The binder covered a largely helical face of the Sphingomonas toxin ParE1/3/4, where a hydrophobic patch lay among acidic and polar side chains, next to a strand near the N terminus.

Target sequence: MSVFCVEPTADQRLDEIYEFTADLWGEQQADLYIQRLFDRFAAIAARRVPWRALPPDFGVPLYFARAEHHVVYWRERADRAIGIVTILHERMHQLERLRAVWEP

Starting antibody Fv: VH: QVQLQQSGPDVVRPGVSVKISCKGSGYTFGSPFMHWVKQSHAKSLEWIGVIYYWSGKTKYNQKFKGKAAITVDKSSSTAYLELARLTSEDSAIYYCASLNWNTGMDYWGQGTSVTVSS VL: DIVLTQSPATLSVTPGDSVSLSCRASQTVSNYLHWYQQKSHESPRLLIKYATESISGIPSRFSGSGSGTDFTLSINSVETEDFGMYFCQQSLNKPWTFGAGTKLELK

This is the structural model for those sequences.
């Protein structure tokens, strides 16, 4: 069974997403949206959704895949598990790709 | 297989505290929410509260504020319910539950019986 | 708190009967109403979500209807495995609340 964990680097992003959604659409919608994100994390871990690798550098390989209105960045862990490293809004993801910059 | 394993039954004296554990495996490890539910008088179900996995934030039924404390240990995939200053009214079966209404997958622990006797 | 009133409290039937269980909310819960089954000495199990939506792995003889304040769980052709307690639960407002349950038992 493929599993994932939410790494501490993603905790703050999830909090921000929850609070933003709750402020705009209420707690019921925020609860549902976070659940959809976690369902997608599981699908990514099972490799059942489209994903891409970031260009390699001297660091650890990173991958990304779409989840709702966000892009999830993850790395491989032992036993085909994944770690959710960070989450960007799809517009921020597009801006980062246009700048073609990931500063060390 | 996804499972929620709860700690075994407790028989305790009034006035003490008890801490119930709920250990998840499989998909329940990555669940964003863990709920706790009390079942007393053989049938009556009451929602105690919820903990948000990523933040550790909690929401409680006002009835249980000051009585219940919900925590999570991410490293062991274990949620906890602590009940303080027990009285006979606290004798019940306590369940942990991971409820996903987007998919319809619900996982419940087997329940932990707490008996408060003098 | 939103009070959910279930009726009848007990329903005695013979296998093959079709039955309806009622849940009425003290104020609107829209479609944020869910049905659970609990057999003797077991944990609850989700049967219907959002008033009417089916759950994978639940027999098709279970169906839900209603919205707002009046909800019904229907069981077409009760089987012996269906005996037990049935609860409705609302998730619109915290605290989430449950009905007191309907016991479905052999006549």
């Amino acid at each position: 069974m493929s599993v994932f964990c939410v790494e501490p680097t993603a905790d703050q992003r999830l909090d921000e997403i929850y609070e933003f959604t709750a402020d705009l659409w209420g707690e019921q919608q925020a609860d549902l949206y976070i659940q959809r994100l976690f369902d997608r994390f599981a699908a990514i871990a099972a490799r059942r959704v489209p994903w891409r690798a970031l260009p390699p550098d001297f660091g650890v390989p990173l991958y990304f895949a779409r989840a709702e209105h966000h892009v999830v960045y993850w790395r491989e862990r032992a036993d085909r598990a994944i770690g959710i490293v960070t989450i960007l809004h799809e517009r921020m993801h597009q801006l980062e790709r246009l700048r073609a910059v990931w500063e060390p | 297989q996804v499972q929620l394993q709860q700690s075994g039954p407790d028989v305790v004296r009034p006035g003490v505290s008890v801490k119930i554990s709920c250990k998840g495996s499989g998909y329940t490890f990555g669940s964003p929410f863990m709920h706790w539910v009390k079942q007393s008088h053989a049938k009556s179900l009451e929602w105690i509260g919820v903990i948000y996995y990523w933040s550790g934030k909690t929401k409680y039924n006002q009835k249980f504020k000051g009585k219940a404390a919900i925590t999570v240990d991410k490293s062991s995939s274990t949620a906890y319910l602590e009940l303080a200053r027990l009285t006979s009214e606290d004798s019940a079966i306590y369940y942990c539950a991971s409820l996903n209404w987007n998919t319809g997958m619900d996982y419940w622990g087997q329940g932990t019986s707490v008996t408060v006797s003098s | 708190d939103i009070v959910l009133t279930q009726s009848p409290a007990t329903l005695s039937v013979t296998p093959g009967d079709s039955v309806s269980l009622s849940c009425r909310a003290s104020q609107t819960v829209s479609n944020y109403l869910h049905w659970y089954q609990q057999k003797s000495h077991e944990s609850p199990r989700l049967l219907i979500k959002y008033a009417t939506e089916s759950i994978s792995g639940i027999p098709s003889r279970f169906s839900g209807s209603g919205s707002g304040t009046d909800f019904t769980l229907s069981i077409n052709s009760v089987e012996t495995e269906d005996f037990g307690m049935y609860f409705c639960q609302q998730s619109l407002n915290k605290p989430w609340t449950f009905g007191a349950g309907t016991k479905l038992e052999l006549k």

All structures and outcomes here came from computation, not measurement. Numbering is sequential along each chain, with HC and LC marking the binder's heavy and light chains.

At the start, HC P32, F33, Y53 and W54 covered the patch formed by target L14, Y18, I34 and F38, while binder lysines paired with the surrounding carboxylates.

## Mutant 1

In the HC G30L + L99S + N102I + T103Y mutant, the predicted interaction was greatly weakened. In CDR-H3, HC N102 had hydrogen-bonded to the target L32 backbone, which an isoleucine side chain cannot do. The other three positions had only grazed the target, but without a reliable pose no single edit could be blamed.

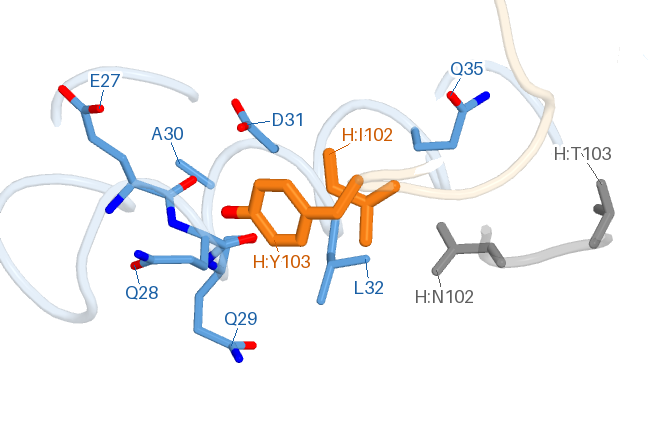
HC N102I + T103Y, overlaid on the parent's pose near target D31, L32 and Q35, with old side chains gray, new ones orange and target residues blue. Dashes in these pictures mark polar contacts in a single prediction; some don't hold up in repeat predictions, and the text doesn't count them.

## Mutant 2

For HC G30S + N102S + LC N93D, predicted affinity held steady, and the parent was kept. HC S30 settled against target F4, while HC S102 lost the backbone bond to target L32 and HC W54 its bond to target D15. Gain and losses may have cancelled. LC 93 stayed off the interface.

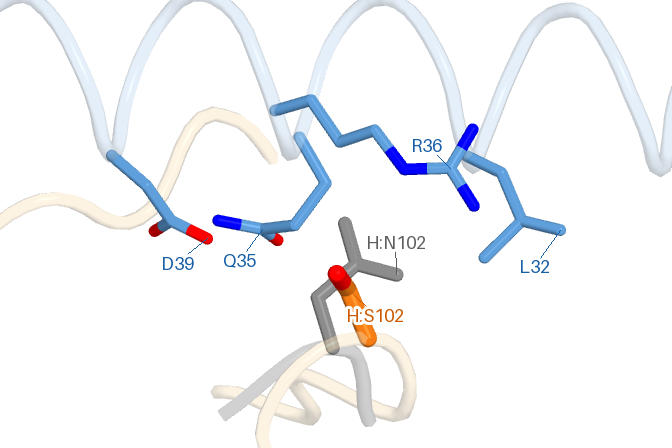
HC N102S beside target L32, Q35, R36 and D39.

## Mutant 3

As a result of HC F33Y + Y52F + K59G, computed affinity fell sharply. HC Y33 gained a hydrogen bond to the target D31 backbone, but CDR-H2 lost both the hydroxyl bonded to target Y18 and the lysine paired with target E27. Those polar losses probably outweighed the gain.

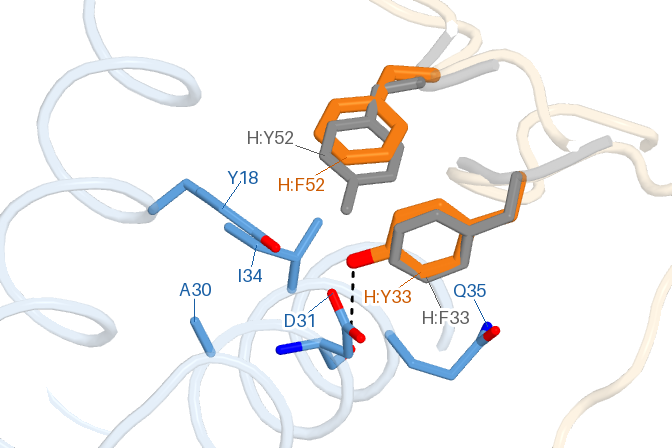
HC F33Y + Y52F with target Y18, D31 and I34.

## Mutant 4

In the HC G30N + N102E + LC L92Q mutant, the modelled interaction was strengthened. HC N30 lay against target F4 and hydrogen-bonded to its backbone, while HC E102 traded the bond to target L32 for a salt bridge with target R36. Together these apparently outweighed losing the LC 92 backbone bond to target Q28 and the HC Y53 contact with target F38. This mutant became the parent.

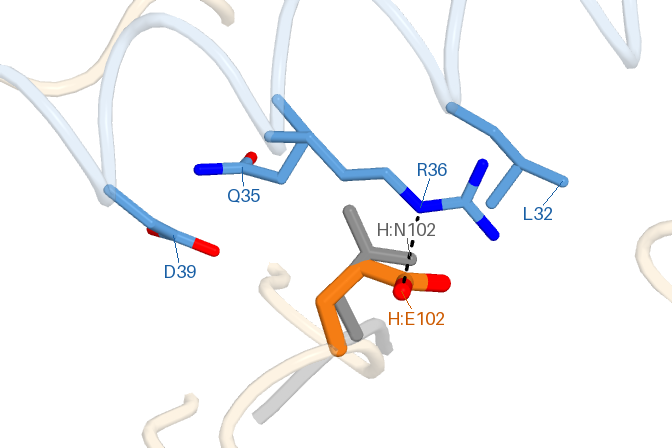
HC N102E among target L32, Q35 and R36.

## Mutant 5

For HC F33L + L99I + LC Y32W + Y50F, predicted affinity was about level, so the parent stayed. LC W32 gave up hydrogen bonds to target Q28 and Q29 but joined LC F50 against target L32, plausibly an even trade of polar for hydrophobic contact. The smaller HC L33 reached target D31 but no longer I34 or Q35, and HC 99 remained marginal.

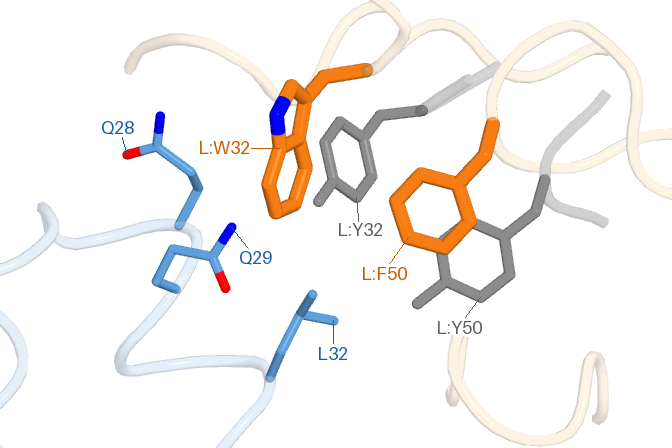
LC Y32W + Y50F near target Q28, Q29 and L32.

## Mutant 6

With HC P32L + F33W + Y52E, expected affinity dropped steeply, and the complex could not be placed with confidence. The bulkier CDR-H1 residues may have crowded target I34 and Q35. Glutamate also replaced the ring that had met target Y18, bringing negative charge toward an acidic surface.

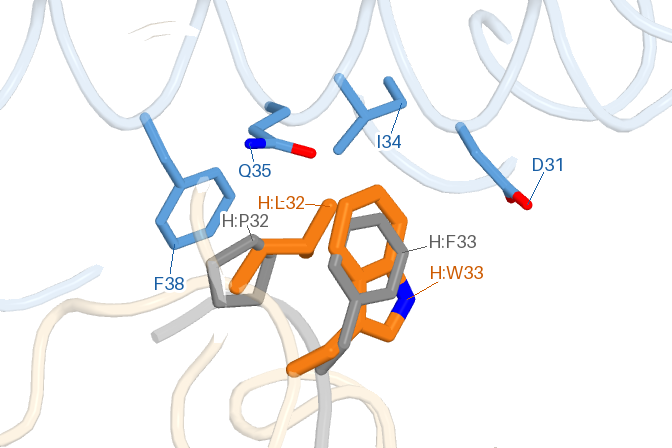
HC P32L + F33W with target D31, I34, Q35 and F38.

## Mutant 7

In the HC N30I + W54R + K59Y + N100H mutant, the predicted interaction was much weaker, with no dependable pose. All four parent residues had been engaged: HC N30 with target F4, HC K59 with target E27, HC N100 with target Q35 and D39, and HC W54 across target L14, Y18 and I34. Arginine seemed a poor match for that hydrophobic patch, though its effect was not isolated.

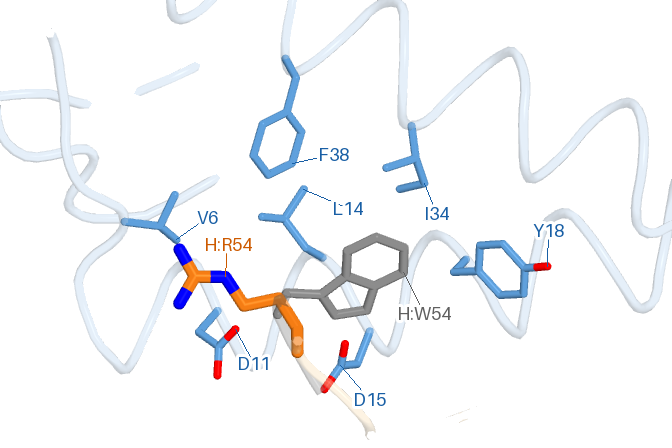
HC W54R amid target L14, D15, Y18 and I34.

## Mutant 8

For HC Y27W + F33L + N100Y, computed affinity declined severely. HC W27 left target M1, HC L33 kept only target Q35, and HC Y100 lost the hydrogen bond to target D39. The bridge from HC K57 to target D15 also went. Since HC F33L had been tolerated in mutant 5, the other edits were likelier causes.

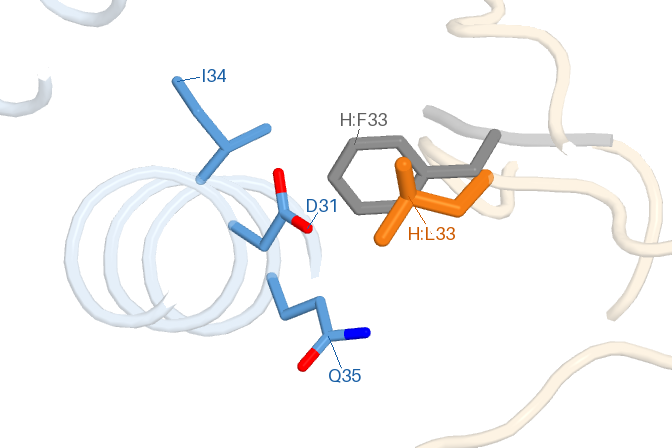
HC F33L beside target D31, I34 and Q35.

## Mutant 9

As a result of HC P32M + T103L + Y107F, predicted affinity decreased greatly, leaving the pose uncertain. HC T103 had only brushed target D39, and HC Y107 had made no lasting contact. Suspicion therefore fell on losing the compact, rigid proline seated against target I34, Q35 and F38.

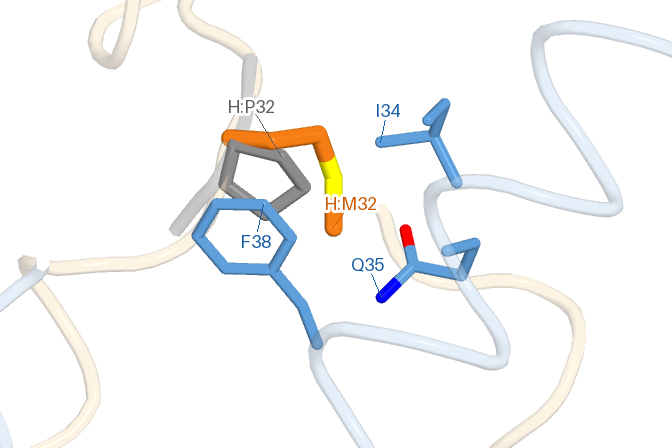
HC P32M with target I34, Q35 and F38.

## Mutant 10

In the HC T28N + LC Y32W + Y50S mutant, the modelled interaction was preserved, and the parent stood. LC W32 again exchanged hydrogen bonds for packing against target L32, while LC S50 fell out of reach. HC 28 lost target V3 and HC N30 its bond to target F4, suggesting that neither contact was essential.

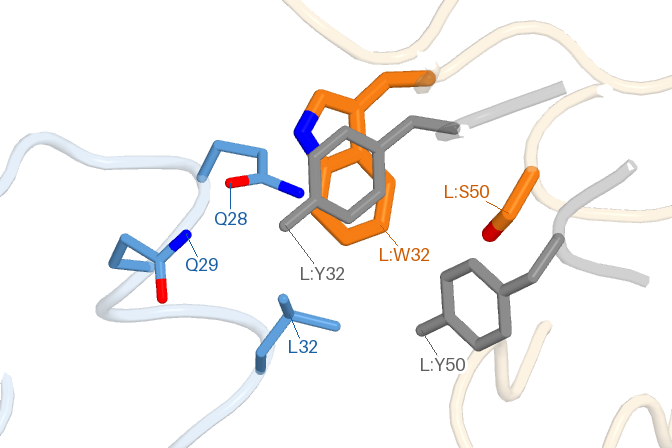
LC Y32W + Y50S near target Q28, Q29 and L32.

## Mutant 11

For HC S31T + E102A + T103K, predicted affinity declined. Alanine removed the salt bridge to target R36 and most of that position's packing, and CDR-H1 loosened at target M1 and F4. New contacts, including HC K103 against target D39, apparently did not compensate. HC 31 still only skimmed target F38.

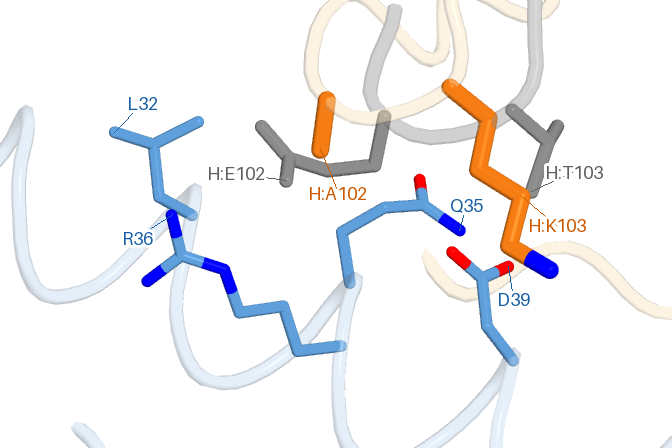
HC E102A + T103K beside target L32, R36 and D39.

## Mutant 12

As a result of HC F33S + E102N + LC Y50R + S91N, computed affinity increased. The restored HC N102 recovered its bond to the target L32 backbone in place of the salt bridge. HC S33 withdrew from the target, perhaps making room for HC Y52, which now packed against and hydrogen-bonded to target D31. LC K94 gained a bridge to target E27, while HC N30 lost its bond to target F4. LC R50 and N91 made little or no contact, leaving their contribution unexplained. All four edits passed into the new parent.

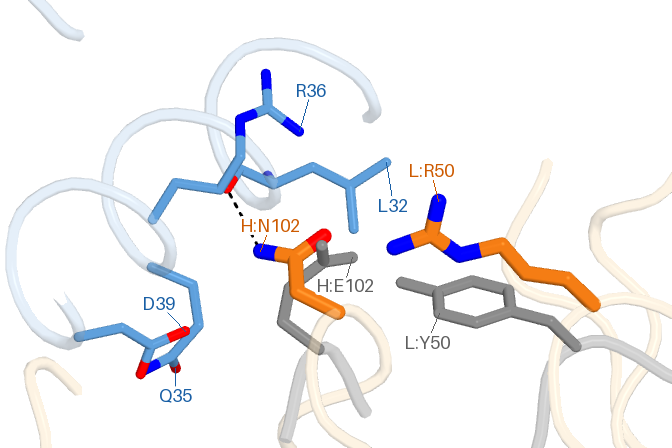
HC E102N + LC Y50R with target L32, Q35 and R36.

## Mutant 13

In the HC N30H + S31R + P32I + K57I mutant, the predicted interaction was far weaker, and no trustworthy pose emerged. The edits rebuilt the CDR-H1 stretch facing target F4 and F38, again removing the proline, and deleted the charge paired with target D15 and E19. Either change could have been responsible.

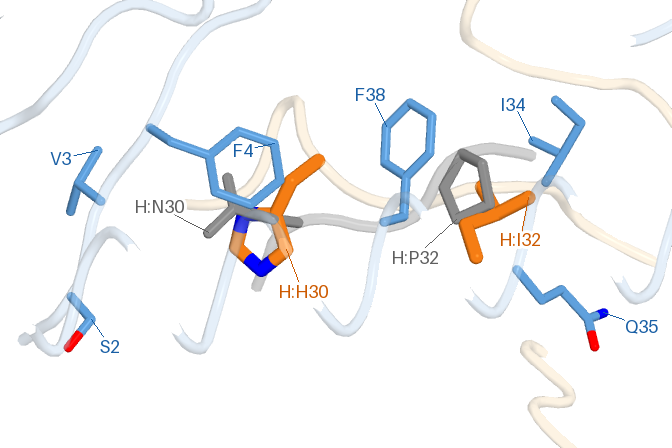
HC N30H + P32I near target F4, Q35 and F38.

## Mutant 14

For LC N91V + K94R + W96K, modelled affinity fell steeply. In CDR-L3, LC R94 kept target E27 and bonded to target Y18, but the bridge to target D31 passed to LC K96. LC V91 remained peripheral. These reasonable-looking contacts did not explain the drop, although losing the tryptophan against target Q28 may have mattered.

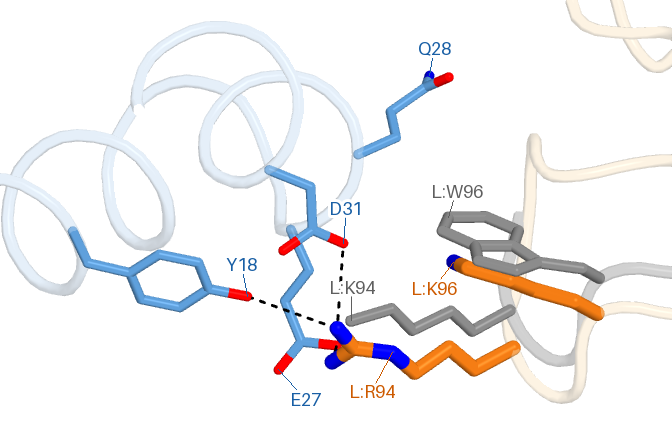
LC K94R + W96K among target Y18, E27, Q28 and D31.

## Mutant 15

With HC Y27I + P32Q + LC Y32W + Q92W, predicted affinity decreased. HC I27 lost target M1, and HC Q32 kept target F38 but not Q35. Both new tryptophans lay against target Q28, yet LC W96 no longer did, and hydrogen bonds to target Q29 and L32 disappeared. The added aromatic surface seemingly failed to repay those losses.

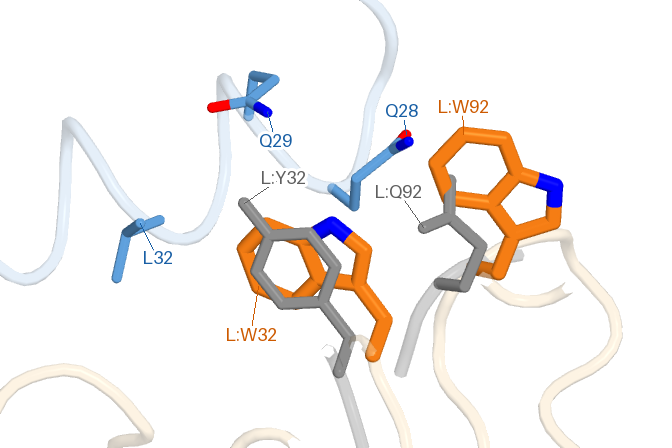
LC Y32W + Q92W beside target Q28, Q29 and L32.

## What the target wants

The best design was mutant 12, predicted to bind far better than the start. Its net edits were HC G30N + F33S and LC Y50R + S91N + L92Q.

Final sequence: VH: QVQLQQSGPDVVRPGVSVKISCKGSGYTFNSPSMHWVKQSHAKSLEWIGVIYYWSGKTKYNQKFKGKAAITVDKSSSTAYLELARLTSEDSAIYYCASLNWNTGMDYWGQGTSVTVSS VL: DIVLTQSPATLSVTPGDSVSLSCRASQTVSNYLHWYQQKSHESPRLLIKRATESISGIPSRFSGSGSGTDFTLSINSVETEDFGMYFCQQNQNKPWTFGAGTKLELK

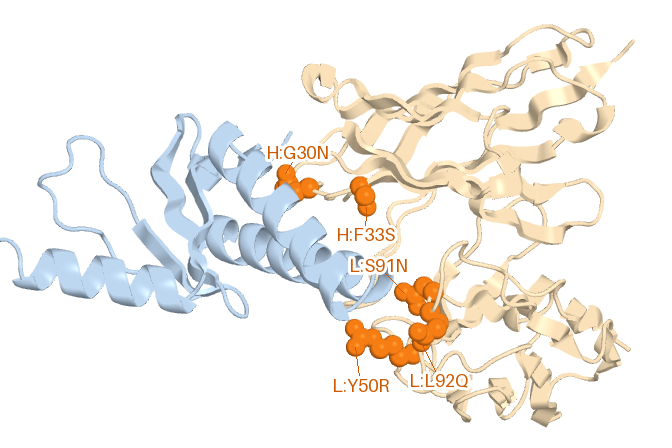
The final complex, with the target pale blue, the binder pale orange and side chains that differ from the start as orange spheres.

Because edits always came in groups, preferences at single positions remain inferences. The predictions favored a compact proline at HC 32 against target Q35 and F38, a broad aromatic at HC 54 over the hydrophobic patch, and tyrosine at HC 52 bonding to target Y18 and D31. Around these, they favored lysines at HC 57, 59 and 74 and LC 94, matching target D11, D15, E19, E27 and D31.

Along the target helix bearing L32, R36 and D39, the better designs used asparagine at HC 100 and asparagine or glutamate at HC 102. HC Y27 and N30 covered target M1 and F4, while LC W96 and an aromatic at LC 32 covered target Q28. HC 33 could be small, and LC 50 accepted varied chemistry.

The predictions argued against replacing HC P32, stripping the lysines from CDR-H2, putting charge in place of the interface aromatics, or introducing rings at HC 100. Every mutant that did one of these fared worse than its parent.